# A nanobody against a bacterial response regulator

A proline in a loop just past the end of a helix marks this site on the target, a bacterial two-component system response regulator. Around it lie mostly nonpolar side chains, with a lysine and a glutamate among them. All structures and outcomes here are computer predictions, and real binding may differ.

Target: MGNETVHVIIIDDEDMVRINLADFLEDEGYVVSHVKSGEEGLELIKKQAYNVAIVDMRLPGIDGNTFILKACAVQPALKYLIHTGSADYTLPEELKMLGICPASILYKPVQDMDIIKAGVVNLLR

Starting nanobody: QVQLVESGGGLVQPGRSLRLSCAASGYSGSIPLMAWYRQAPGKQRELVASIVLDEFIYYADSVKGRFTISRDNGKNTVYLQMNSLKPEDTAVYYCNVMILGYWGQGTQVTVSS

In silico complex, binder last:
């Protein structure tokens, strides 16, 4: 785990969304990794520790639900912020059992990037 | 109040096997994530193996192929089968239920010729 520095990984296949979010969080003082697929995310998580993952639920290859379930096994302490374009998305039972709550769901588009920062801060409290 | 009790540690010669058990009590329902960690003297605690929802399993590279994590259906008991033990496996082994933040007391495993 980082030395009081917060490490964030972003998994999102939409380049503009992913890069803008990464730039914002870097400007806020976070150390940020970002990848286009759940598979790439799992490879990074095997190599280094993260505090928060920001996960798009629609991904090429494995979806966000499968990514979260596998990532929990690799880093049990990792926290999740779900960033979805599906306005009617609700948490599946599997994710509820892992302690992820509806407050961790942010629906695209997020009107103010400070909402994403607040989500990260809340997960780490 | 969840309680975790590890057992099955001991002193064994290299190449031998041990089976660790961790029984969780005081939790209603199935615990979704259970894990084994270990801590050798002078080292940080490290994740050895974990199991999520009886489906997703992780092993540290140092134990992959030698250790097997499993759990008992209908019980909150997790096991670690440790085969082909090496002196580098010497550590206190801890059971953890990360979602609930509970740890066991640990069980000593010593591998020595």
């Amino acid at each position: 785990m980082g030395n009081e520095t917060v490490h964030v990984i972003i998994i999102d296949d939409e380049d503009m969304v992913r890069i803008n979010l990464a730039d914002f969080l870097e400007d806020e003082g976070y150390v940020v990794s970002h990848v286009k697929s759940g598979e790439e995310g799992l490879e990074l998580i095997k190599k280094q520790a993260y505090n928060v993952a920001i996960v798009d639920m629609r991904l090429p290859g494995i979806d966000g639900n499968t990514f979260i379930l596998k990532a929990c096994a690799v880093q049990p302490a990792l926290k999740y912020l779900i960033h979805t374009g599906s306005a009617d998305y609700t948490l599946p039972e599997e994710l509820k059992m892992l302690g992820i709550c509806p407050a961790s769901i942010l629906y695209k588009p997020v009107q103010d990037m400070d909402i994403i920062k607040a989500g990260v801060v809340n997960l780490l409290r | 109040q969840v309680q975790l009790v590890e057992s099955g540690g001991g002193l064994v010669q290299p190449g031998r096997s041990l089976r660790l058990s961790c029984a969780a009590s005081g939790y209603s329902g199935s615990i979704p994530l259970m894990a084994w960690y270990r801590q050798a003297p002078g080292k940080q605690r490290e994740l050895v193996a974990s199991i999520v929802l009886d489906e997703f399993i992780y092993y540290a590279d140092s134990v992959k192929g030698r250790f097997t994590i499993s759990r008992d259906n209908g019980k909150n008991t997790v096991y670690l089968q440790m085969n082909s033990l090496k002196p580098e496996d010497t550590a206190v082994y801890y059971c953890n239920v990360m979602i609930l933040g509970y740890w066991g007391q640990g069980t000593q495993v010593t591998v020595s010729s």

Numbering is sequential along each chain, not by an antibody scheme. Residues belong to the nanobody unless marked as the target's. Each step edits the running best, initially the starting design.

## CDR2 and the target helices

The first step combines S30V, L53G and Y58N, and predicted binding falls far below the running best. Originally, S30 in CDR1 grazes target M97, while in CDR2, L53 rests on target E94 and M97 and Y58 covers target A73 and V74. The variant has no reliable pose. Removing a leucine side chain and an aromatic ring plausibly costs packing, but the edits cannot be judged separately.

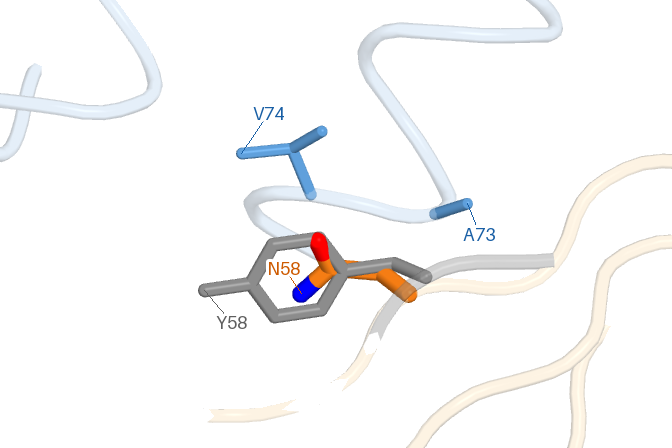
Y58N beside target A73 and V74, with the old side chain gray, the new one orange and target residues blue. Each close-up shows one of several predicted models, with close polar atoms joined by dashes; a bond that most other predictions lack is treated as absent in the text.

Y58W comes next, and the computed call is worse. Tryptophan still lies against target A73 and V74, so the contacts do not explain the loss. Its larger ring may fit these small side chains less well.

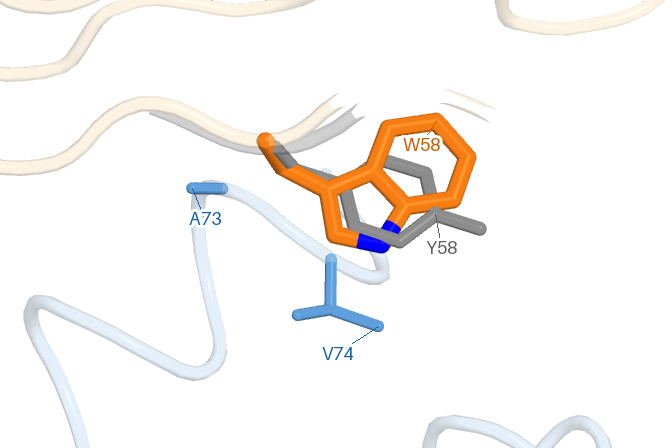
Y58W with target A73 and V74.

Here S50N is examined, and modelled binding is greatly diminished. S50 in CDR2 sits against target A73 and hydrogen-bonds to its backbone. With asparagine, no dependable pose emerges. Although also a hydrogen-bond donor, it is probably too large for so close an approach.

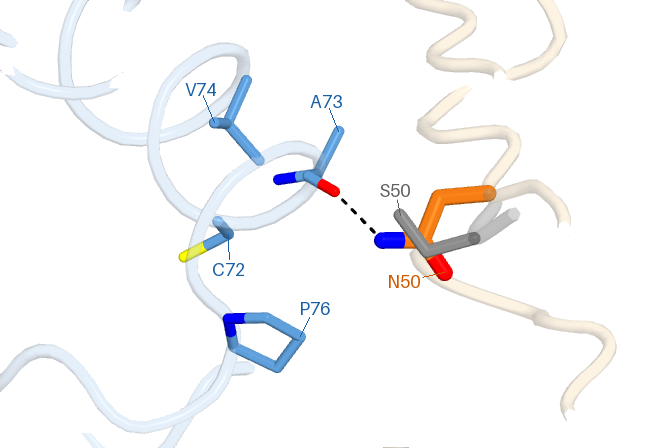
S50N with target C72, A73, V74 and P76.

For F56P, the prediction is a loss relative to the running best. The CDR2 ring leans on target L69 and K70, whereas proline makes no lasting contact and the pose shifts. Y27, P32 and L33 gain target M97, L69 and A73 respectively, while P32, L33 and V52 lose target L98, P76 and C72. Both the missing ring and proline's backbone constraint could contribute.

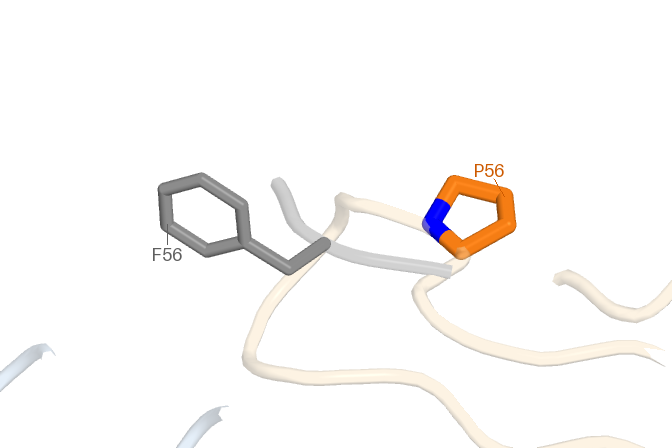
F56P, with the old binder laid onto the new pose and no target residue near enough to draw.

## Around target P76

The next step, L33F, gets a predicted call of better. Leucine at this CDR1 position touches target C72 and P76, and phenylalanine keeps only P76. The contacts alone do not explain the gain, but aromatic faces often stack well on proline rings. L33F is carried forward.

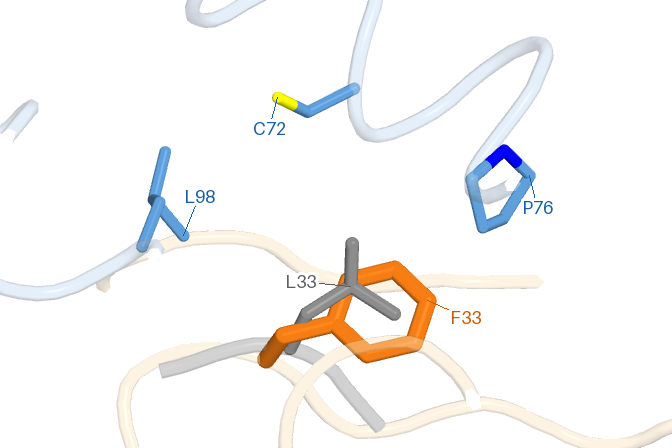
L33F with target C72, P76 and L98.

Together, F33V, F56M and I99F sharply reduce expected binding. Beforehand, F33 meets target P76, F56 meets target L69 and K70, and I99 in CDR3 meets target P76 and L98. Afterwards the nanobody cannot be placed with confidence. Every replacement is hydrophobic, which suggests that shape matters too, though no single edit can be blamed.

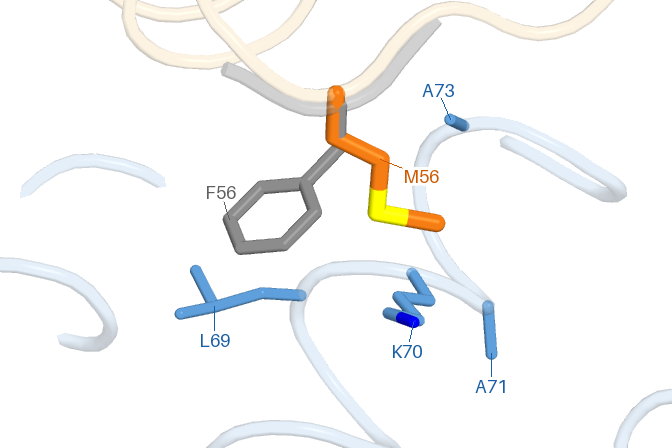
F56M, with the variant laid onto the earlier design's pose, near target L69, K70, A71 and A73.

## Target E94 and M97

With E55R, predicted binding shows a gain over the running best. E55 in CDR2 holds no steady contact, and in the starting model it lies near the like charge of target E94. Arginine forms a salt bridge with that glutamate, which likely explains the gain. E55R is kept.

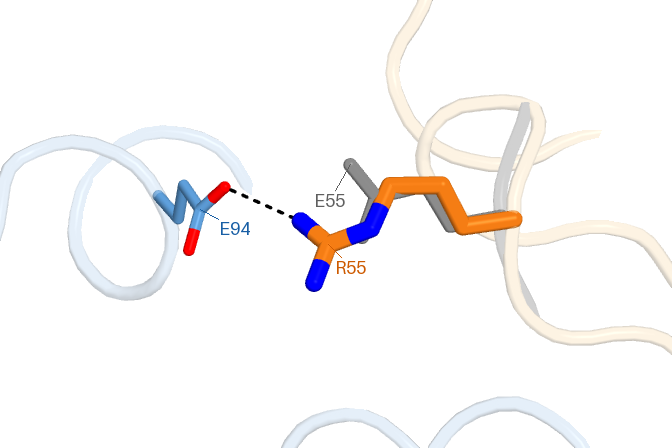
E55R with target E94.

For S30N, the computed call is no real difference. Serine and asparagine both only brush target M97, so this exchange of polar groups seems to alter little. S30 stays.

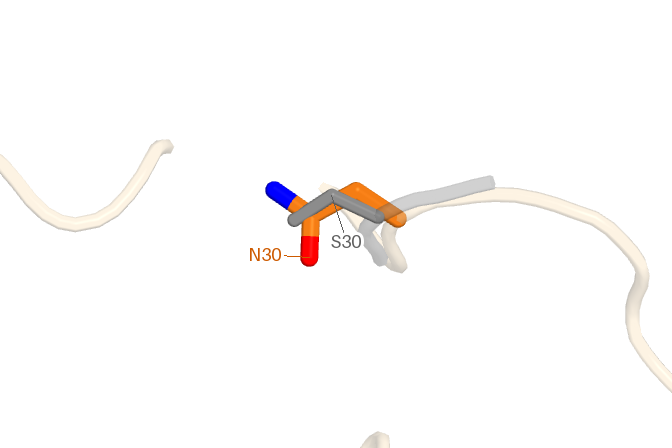
S30N, with no target residue near enough to draw.

Here P32T is examined, and modelled binding is diminished. Threonine retains this CDR1 proline's contacts with target M97 and L98, and F33 gains target C72. However, V52 loses target L98, I99 loses target P76, and L100 loses target A77. A branched, polar side chain may sit awkwardly on this nonpolar patch and unsettle its neighbours.

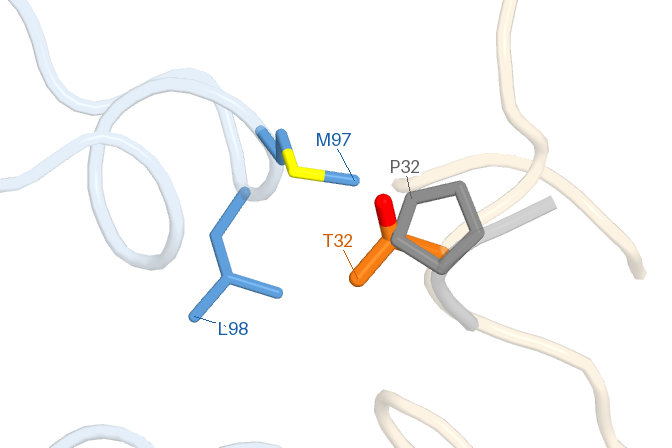
P32T with target M97 and L98.

## Target A73 and the surrounding surface

The Y58V variant is predicted to bind far less well than the running best. Valine still reaches target A73 and V74, but across the interface I99 parts from target P76 and L100 from target A77. The tyrosine ring may help seat the whole nanobody.

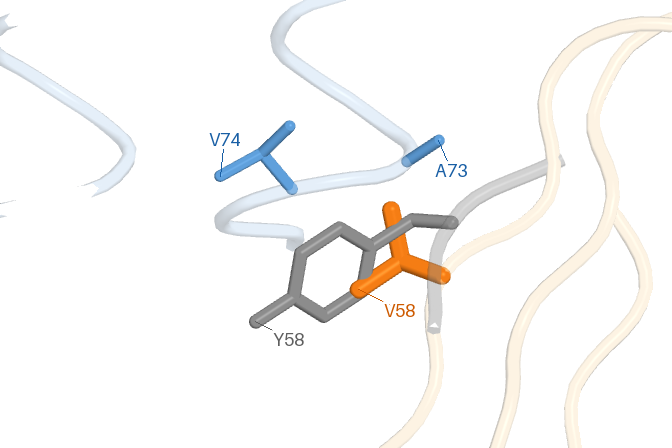
Y58V with target A73 and V74.

For Y58L, the computed call is much worse. The tyrosine's packing on target A73 and V74 gives way to an uncertain pose. Since tryptophan, valine and leucine all fall short, the position appears to favor tyrosine's particular shape, and perhaps its hydroxyl, over hydrophobicity alone.

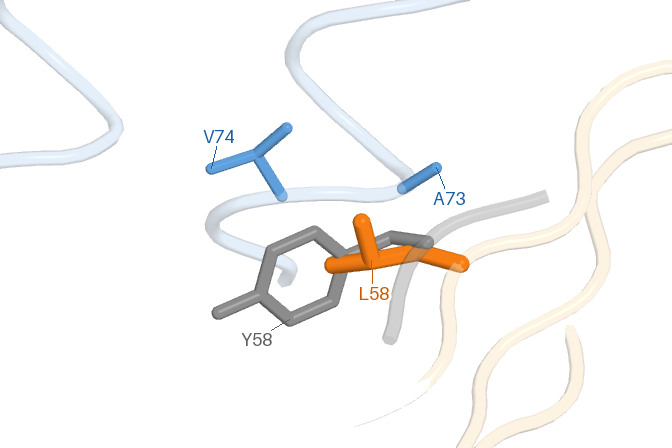
Y58L with target A73 and V74.

The following step, P32A, leaves expected binding essentially unchanged. Alanine meets target M97 and L98 as proline does. Given the threonine result, a compact nonpolar side chain seems sufficient. The running best keeps P32.

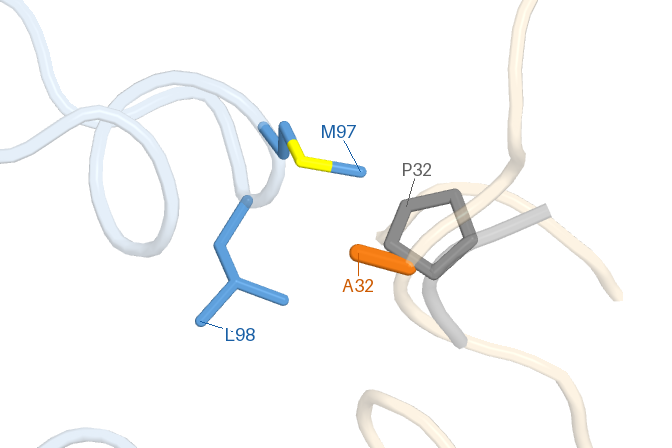
P32A with target M97 and L98.

S50M brings a large predicted loss. Methionine lacks the hydroxyl that serine offers the backbone of target A73, and no convincing pose is found. Both it and asparagine are bigger than serine, so crowding is a reasonable shared explanation.

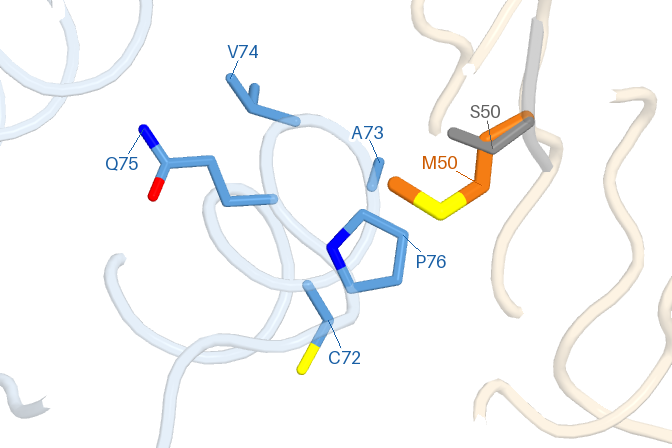
S50M, with the variant laid onto the earlier design's pose, near target C72, A73, V74, Q75 and P76.

## Target L98 and the wider interface

For S30T, P32A and I99R together, the modelled call is better. T30 packs against target M97, which serine only skims, and A32 holds target M97 and L98. I99 touches target C72, P76 and L98 in the running best. Arginine keeps the packing on the first two and hydrogen-bonds to the backbone of target P76, L78 and L98. L53 also picks up target M97.

Arginine suits such a spot because its long stem can pack while its tip donates hydrogen bonds to carbonyls. P32A alone is neutral, pointing toward the other edits, but neither is isolated. All three are carried forward.

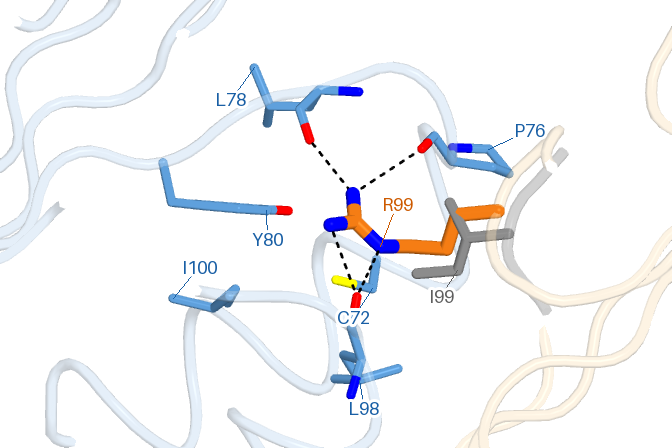
I99R with target C72, P76, L78, Y80, L98 and I100.

Here A32G, R55D and F56K are examined, and predicted binding drops steeply. Glycine hardly reaches target M97 and L98, and aspartate gives up the salt bridge to target E94. Lysine keeps the contacts with target L69 and K70 but brings a positive charge near the latter. L53 gains target L69. Lost packing and mismatched charges could each contribute.

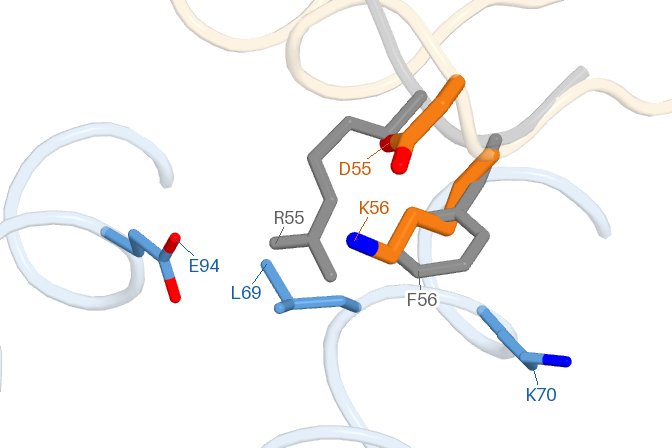
F56K and R55D with target L69, K70 and E94.

Combining S28T, R55E and R99L gives a predicted loss against the running best. Position 28 in CDR1 has no stable contact either way. Glutamate at 55 undoes the earlier favorable edit and its salt bridge to target E94. Leucine at 99 touches only target L98, without arginine's backbone hydrogen bonds or its packing on target C72 and P76. A32 loses target L98, while L53 gains target L69. Removing the arginines probably matters most, though their shares are unknown.

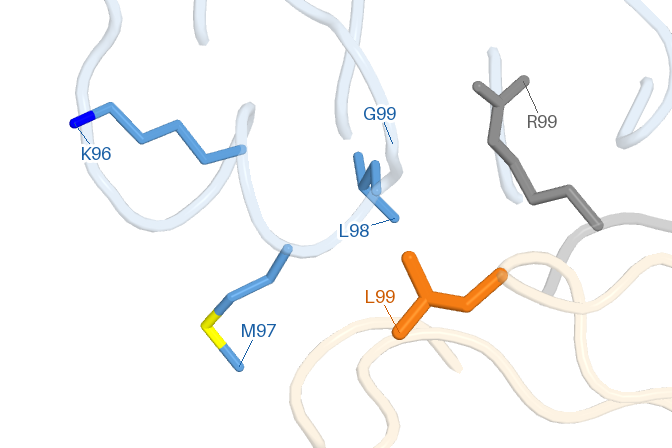
R99L, with the old binder laid onto the new pose, near target K96, M97, L98 and G99.

## What the target asks of a binder

The overall best carries S30T, P32A, L33F, E55R and I99R. It is predicted to bind far better than the start, with a confidently modelled interface.

Final nanobody: QVQLVESGGGLVQPGRSLRLSCAASGYSGTIAFMAWYRQAPGKQRELVASIVLDRFIYYADSVKGRFTISRDNGKNTVYLQMNSLKPEDTAVYYCNVMRLGYWGQGTQVTVSS

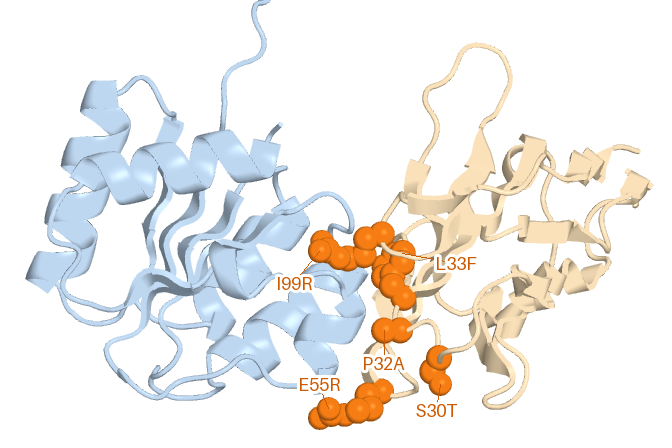
The final complex, with the target pale blue, the binder pale orange and side chains that differ from the start as orange spheres.

The predictions favor a close fit along the target's first contact helix: a small serine at 50 bonding to target A73, tyrosine at 58 over target A73 and V74, and phenylalanine at 56 on target L69 and K70. They favor phenylalanine at 33 against target P76, proline or alanine at 32 against target M97 and L98, and arginine at 55 opposite target E94.

R99, which bonds to the target backbone, and T30, on target M97, have support only as part of a combination. L47, V52, L53 and L100 complete the nonpolar packing but are not tested individually.

The predictions argue against larger residues at 50, tryptophan or aliphatic replacements at 58, proline at 56, threonine at 32, and a negative charge at 55.